Q: The target is peptide deformylase from the Parcubacteria group.

Target sequence: MLDRDAKILRLVAKPIPQKDIGTKKLGDIIAKMKKAVRAEEDGVAIAAPQIGASLRMFVVKGGILPRHPVDQVFINPEMIKASKKKHKVEEGCLSVRYLYGAVDRHEKATITAYDEKGAKKTFGASGLLAQIFQHEIDHLEGVLFTDKAENVRDLPPEKGS

Starting binder: SDAEYARFLRLSRQLFFSLLRKRDRMSDEDAAELEDLTDRFFRAPIAREIIRELRELAERLAGDPAFAEDRRRAEEVFRRYERLQ

Predicted starting complex, target first:
Amino acid sequence: MLDRDAKILRLVAKPIPQKDIGTKKLGDIIAKMKKAVRAEEDGVAIAAPQIGASLRMFVVKGGILPRHPVDQVFINPEMIKASKKKHKVEEGCLSVRYLYGAVDRHEKATITAYDEKGAKKTFGASGLLAQIFQHEIDHLEGVLFTDKAENVRDLPPEKGS
Amino acid sequence: SDAEYARFLRLSRQLFFSLLRKRDRMSDEDAAELEDLTDRFFRAPIAREIIRELRELAERLAGDPAFAEDRRRAEEVFRRYERLQ
């Protein structure tokens, strides 16, 4: 997992060519992302830049979304609709441990993305999933939640710090 | 303090995600309650009734040994929330 100071986290991630979807090379990157997000008990999702791949892709950990028991991969995601109404929501990030802060996010968001098999799908979301979509797409634009957050709180290291 | 609040948030997130990953081991009604509590928890600010309801849910689930640690975590989350008030 890359730290908040890694330059790759500030790049605009590159689109994944359609021909690369389903290849072993992309599959190995996806496997690394799945392993990284599952290593963190409080992790919910991870974007490819966070493991050193400047690619437009994110993974949502399985078992968090209703009716999605397995990890879900979103390739070349694009937000196509968002509600006018926003809510302040609590966020943290695997690359920004252990900071937490309140961020204004659209209550609802609709994205398109390709799955691991190359099929393009549309996902309408509200609540936590809508928050996740916005957070992860920001990573692909080089934006960290701390750029937008208010009341950022830090959990410093215990003893010896 | 900021550190106490951050620790409360970290522990609460760990508990919610641990429970969510075990939805197959709970009734449909308990799973729906958990999902509602999760959505309400992530909306700032966090209301006391959400933390109390989470503790009650974890207590109900503790008859299954798979939730024994979750019950313990829920008690700790509740105690930390009370201190922050």

A: All structures and binding outcomes here are predictions, with no measured affinity behind them.

Q: The first trial changes the binder's Arg10 to Met and Thr38 to Ile. What happens?

A: The pair is predicted to weaken binding. Arg10, in the first helix, rests against the target's Leu155, while Thr38, in the second, grazes its Leu128. Both replacements are more hydrophobic, but the variant has no reliable pose to show which one hurts.

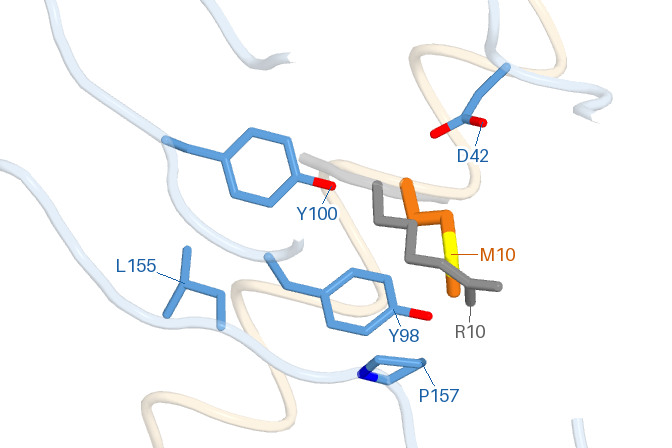
Arg10 to Met near the target's Tyr98, Tyr100 and Leu155, with old side chain gray, new orange and target residues blue. Only one of the repeated predictions is pictured each time, with dashes for its possible hydrogen bonds; the text goes by what most predictions agree on, which may be fewer bonds.

Q: What about Arg7 to Lys with Arg23 to Met?

A: That scores below the starting design, which remains the template for further edits. Arg7 forms a salt bridge with the target's Glu158, and Arg23 hydrogen-bonds to the target backbone from Gly63 to Leu65. The new pose is uncertain, but methionine's side chain cannot donate such bonds.

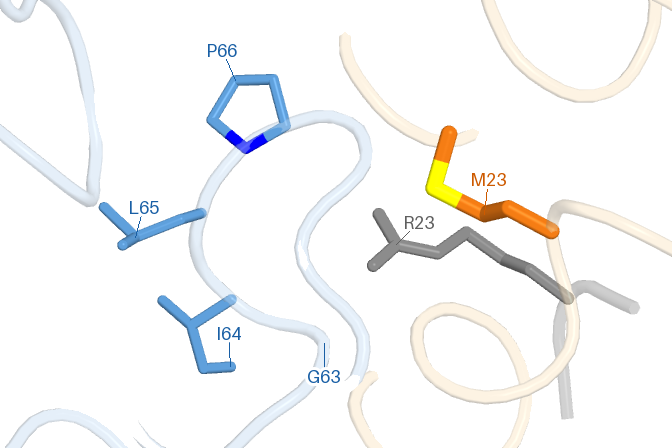
Arg23 to Met beside the target's Gly63, Ile64, Leu65 and Pro66.

Q: And Leu9 to Lys with Arg13 to Asp?

A: Together they are predicted to strengthen binding, and both enter the template. Like leucine, Lys9 lies against the target's Glu90 and Tyr100, but its positive charge may better suit the glutamate. Arg13 only brushed the target, and Asp13 sits near the like-charged target Asp42, which explains no gain. Elsewhere, binder Tyr5 gains a hydrogen bond to Glu90, and binder Arg21 to the target's Glu41 backbone.

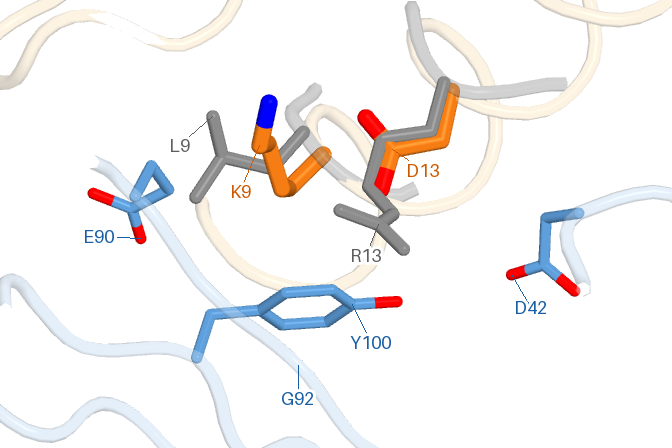
Leu9 to Lys and Arg13 to Asp near the target's Asp42, Glu90 and Tyr100.

Q: How do Ala6 to Leu and Glu35 to Lys fare?

A: They score far below the template. Ala6 nestles against the target's Tyr100 and Leu155, and Glu35 meets its Pro66. Leucine may be too bulky, or the charge reversal may hurt; no dependable pose emerges to distinguish these.

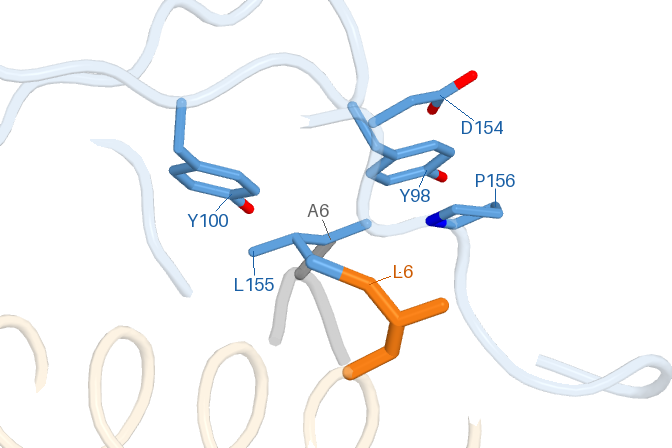
Ala6 to Leu near the target's Tyr98, Tyr100 and Leu155.

Q: Next come Arg21 to Glu and Phe42 to Leu.

A: Predicted binding weakens sharply, leaving the pose unresolved. Arg21 hydrogen-bonds to the target's Glu41 backbone, and glutamate would put a negative charge near that acidic residue. Phe42, in the second helix, covers the target's Leu128, which leucine might do less well.

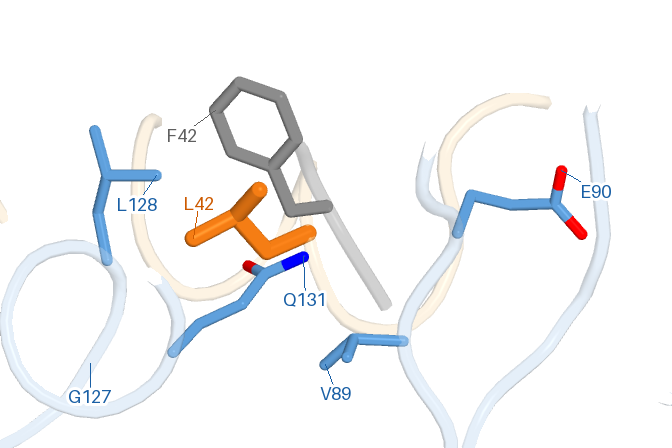
Phe42 to Leu near the target's Val89, Glu90 and Leu128.

Q: What do Asp2 to Glu and Lys9 to Glu do?

A: This variant falls far below the template and cannot be placed reliably. Asp2 touches the target's Arg153, and its edit preserves charge. Reversing Lys9's charge beside the target's Glu90 seems the likelier problem.

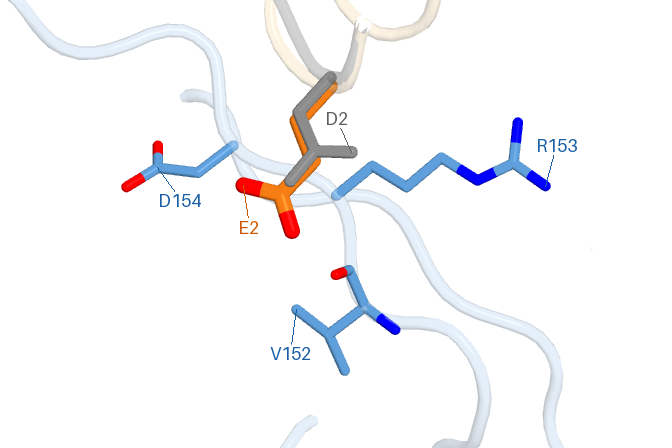
Asp2 to Glu, overlaid on the earlier pose, near the target's Val152, Arg153 and Asp154.

Q: And Ala6 to Val with Thr38 to Val?

A: These score above the template and are carried forward. Val6 keeps alanine's contacts with the target's Tyr100 and Leu155 and also reaches its Arg153 and Asp154. Val38 meets the target's Leu128 as threonine did, with a methyl replacing the hydroxyl. Binder Asp13 also loses its close approach to the target's Asp42. Compact hydrophobic side chains may fit both sites better than the larger ones tried earlier, though neither edit is isolated.

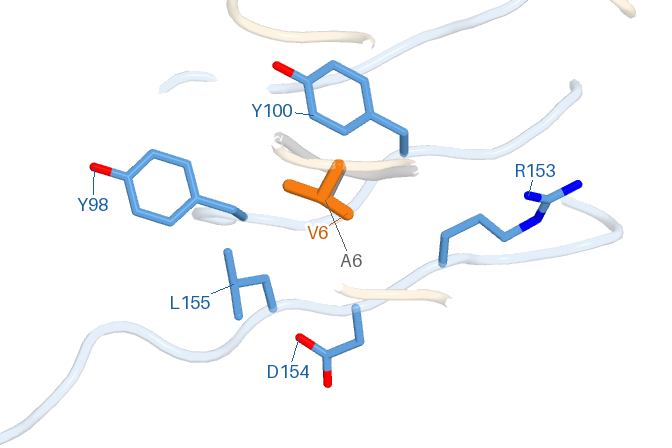
Ala6 to Val among the target's Tyr100, Arg153, Asp154 and Leu155.

Q: What follows from Lys9 to Leu and Gln14 to Arg?

A: Binding is predicted to weaken greatly, with no trustworthy pose. Leucine removes the positive charge beside the target's Glu90. Gln14, in the first helix, lies against the target's Glu41, where arginine looks complementary but may be too long.

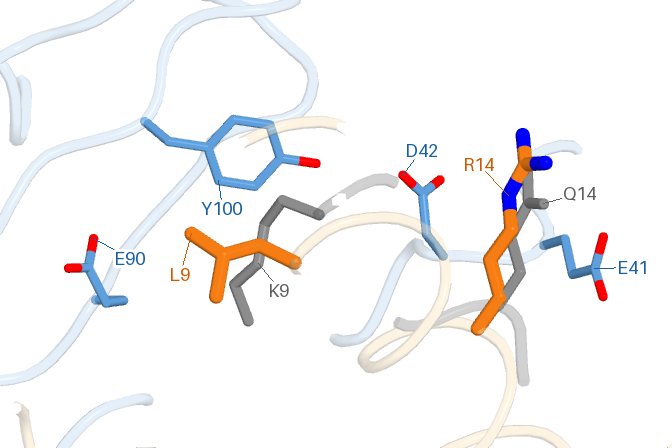
Lys9 to Leu and Gln14 to Arg near the target's Glu41, Asp42, Glu90 and Tyr100.

Q: Suppose Asp13 to Arg accompanies Gln14 to Arg.

A: The result scores far below the template. Arg13 hydrogen-bonds to the target's Asp42 backbone, where aspartate hardly made contact, and Arg14 and Lys9 form salt bridges with the target's Glu41 and Glu90. However, binder Glu35, Asp39 and Ala44 lose contact with the target's Pro66, Gly127 and Val89, respectively. The first helix's gains may come at the expense of the second helix and the following loop.

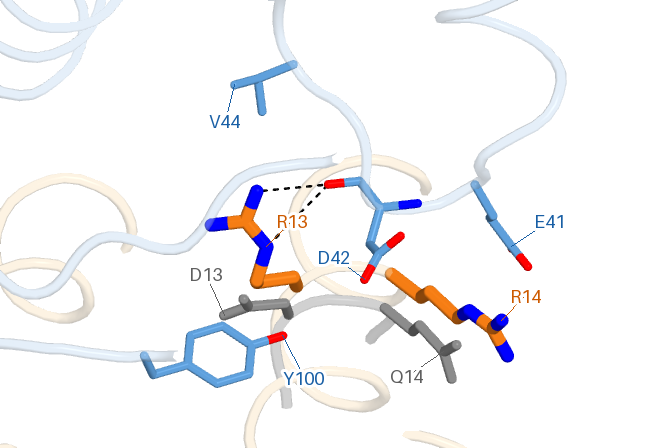
Asp13 to Arg and Gln14 to Arg near the target's Glu41, Asp42 and Tyr100.

Q: How about Lys9 to Leu with Arg21 to Glu?

A: A large loss of binding is predicted. In this template, Arg21 forms a salt bridge with the target's Glu41, and Lys9 adjoins its Glu90. The new pose is uncertain, but both edits remove a positive charge facing an acid.

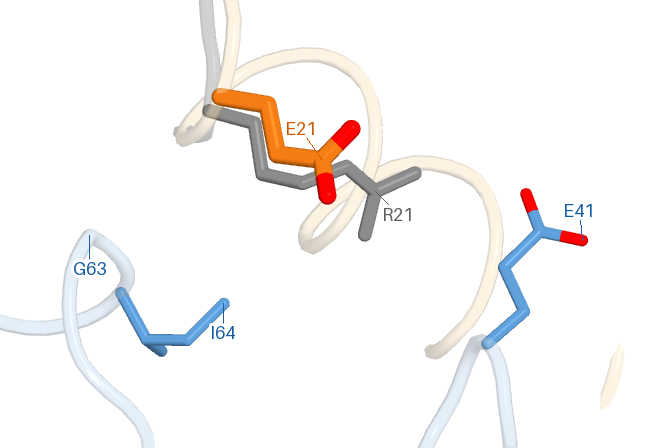
Arg21 to Glu, overlaid on the earlier pose, near the target's Glu41, Gly63 and Ile64.

Q: And Asp24 to Glu with Phe42 to Met?

A: The pair is predicted to strengthen binding and joins the template. Neither acid at position 24 contacts the target consistently. Met42 retains phenylalanine's backbone hydrogen bond with the target's Glu90 and its packing on Leu128, and adds the target's Val89. Its flexibility may help, though the credit cannot be separated. Binder Arg10 also gains a hydrogen bond to the target's Tyr98, while Arg21 loses its salt bridge.

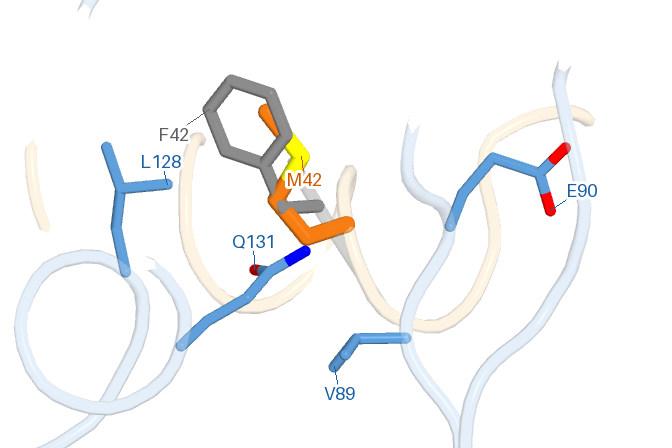
Phe42 to Met beside the target's Val89, Glu90 and Leu128.

Q: What comes of Tyr5 to Glu with Gln14 to Arg?

A: It scores far below the template, without a credible pose. Tyr5 hydrogen-bonds to the target's Glu90 and leans on its Arg153; glutamate removes the ring and may repel Glu90. The other edit replaces a glutamine now touching both Glu41 and Asp42 on the target.

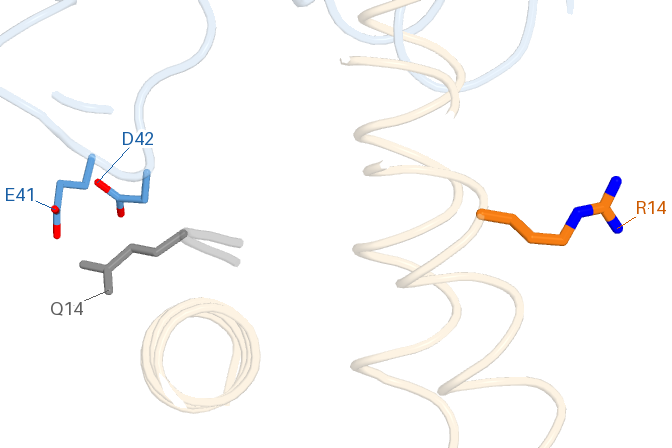
Gln14 to Arg, overlaid on the earlier pose, beside the target's Glu41 and Asp42.

Q: Now take Arg21 to Glu with Asp39 to Asn.

A: Predicted binding drops steeply. Arg21 now rests on the target's Lys61 and Gly63, near its Arg38, while Asp39 only skims the target's Gly127 and Leu128. Those positive neighbours might seem to welcome glutamate, so charge alone does not explain the result, and the pose is unresolved.

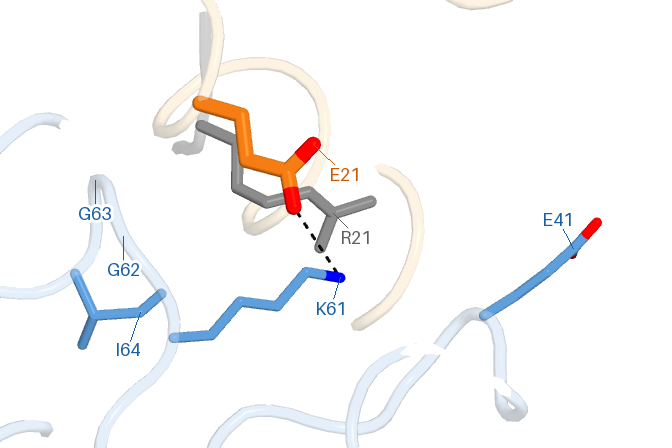
Arg21 to Glu near the target's Glu41, Lys61 and Gly63.

Q: How do Asp13 to Arg and Gln14 to Arg fare on this template?

A: Again they score far below it, this time with no reliable pose. Asp13 has little contact to lose, whereas Gln14 fits against the target's Glu41 and Asp42. Adjacent arginines may crowd that loop.

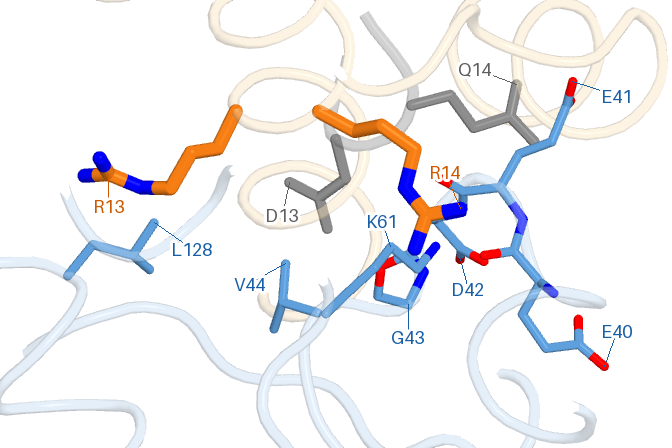
Asp13 to Arg and Gln14 to Arg, overlaid on the earlier pose, near the target's Glu41, Asp42 and Val44.

Q: And Gln14 to Arg with Ile46 to Phe?

A: Much weaker binding is predicted, and the placement is uncertain. Ile46, in a binder loop, has no lasting target contact. Suspicion therefore falls on losing Gln14's fit against the target's acidic loop, although phenylalanine could disturb the binder's fold.

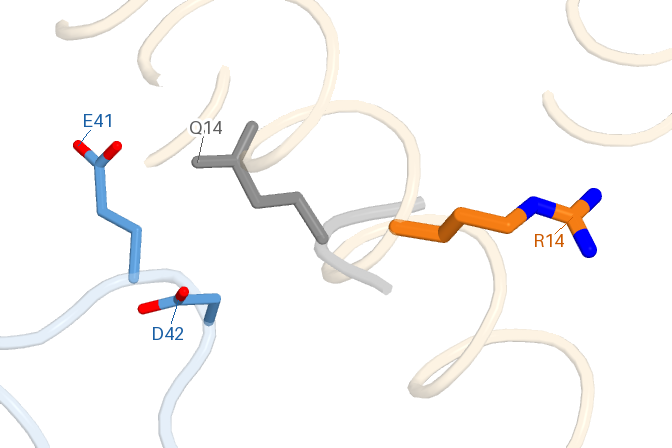
Gln14 to Arg beside the target's Glu41 and Asp42.

Q: What about Lys9 to Leu with Asp39 to Asn?

A: The template scores far above this variant, which has no dependable pose. Asp39 is marginal to the interface, so the likelier cost is losing lysine against the target's Glu90 and Tyr100.

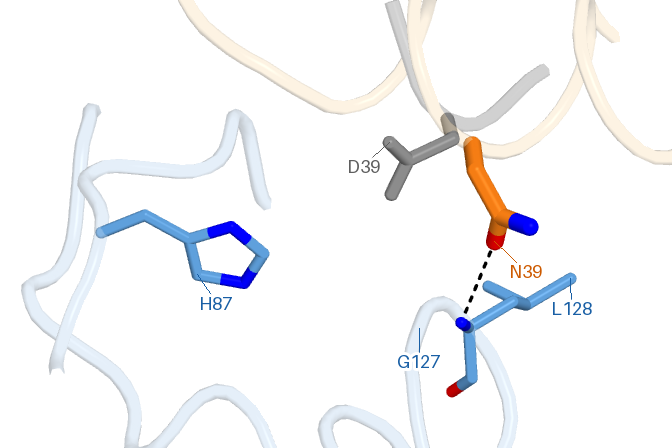
Asp39 to Asn near the target's His87, Gly127 and Leu128.

Q: Then Gln14 to Arg with Arg21 to Glu?

A: These are predicted to weaken binding severely. They replace residues touching the target's Glu41 and Asp42, and its Lys61 and Gly63, respectively. Each edit fares poorly with other partners too, but without a settled pose the cause stays open.

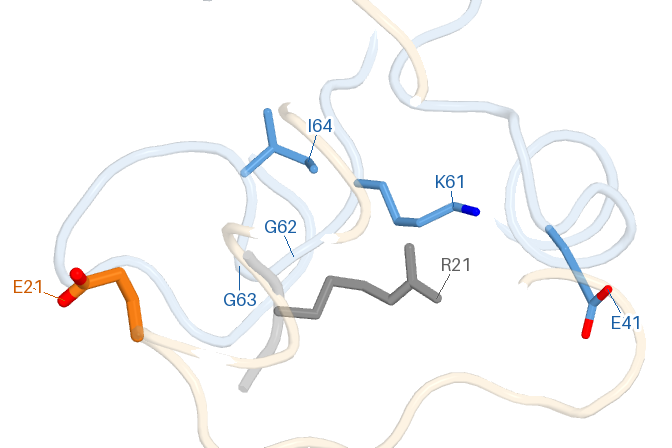
Arg21 to Glu, overlaid on the earlier pose, near the target's Glu41, Lys61 and Gly63.

Q: And Gln14 to Arg with Glu56 to Ala?

A: That lands far below the template, with no convincing pose. Glu56, in the third helix, makes no regular target contact, again suggesting that arginine suits the target's Glu41 and Asp42 less well than glutamine.

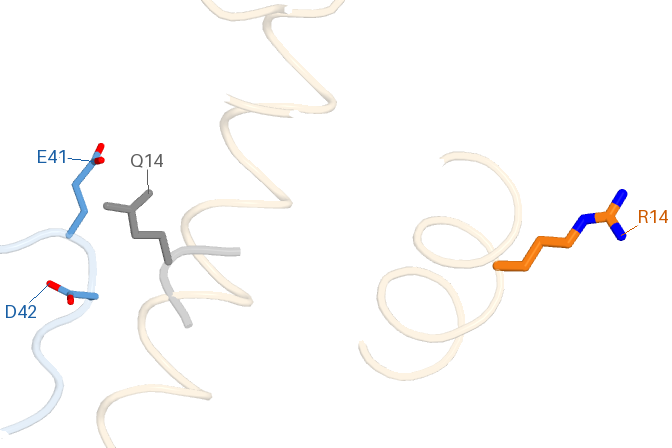
Gln14 to Arg, overlaid on the earlier pose, next to the target's Glu41 and Asp42.

Q: Which design is best overall?

A: The one carrying Ala6 to Val, Leu9 to Lys, Arg13 to Asp, Asp24 to Glu, Thr38 to Val and Phe42 to Met. It scores far above the start, with a confidently predicted interface.

Final sequence: SDAEYVRFKRLSDQLFFSLLRKRERMSDEDAAELEDLVDRFMRAPIAREIIRELRELAERLAGDPAFAEDRRRAEEVFRRYERLQ

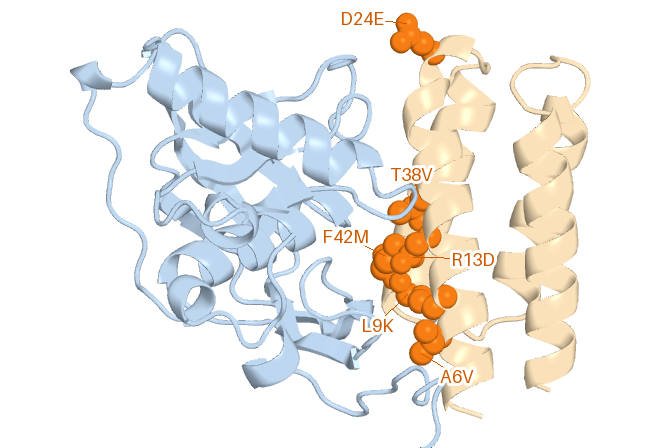
The final complex, target pale blue and binder pale orange, with side chains that differ from the start as orange spheres.

Q: What does this target want from a binder?

A: Along the binder's first helix, the predictions favor compact, hydrophobic Val6 against the target's Tyr100 and Leu155, with hydrogen-bonding Tyr5 and positive Lys9 beside its Glu90. They keep neutral, polar Gln14 at the target's Glu41 and Asp42, and the long side chains of Arg10, Arg21 and Arg23 at its Tyr98, Lys61 and Gly63 backbone, respectively. Binder Phe17, Val38 and flexible Met42 provide hydrophobic cover for the target's Leu128, while Met42's backbone bonds with Glu90.

The predictions disfavor arginine at binder position 14, acids at 5, 9 or 21, and a return to leucine at 9, with weaker evidence against more bulk at 6 or 38. Because every edit comes paired, these preferences are inferences, firmest where the same edit scores poorly with different partners.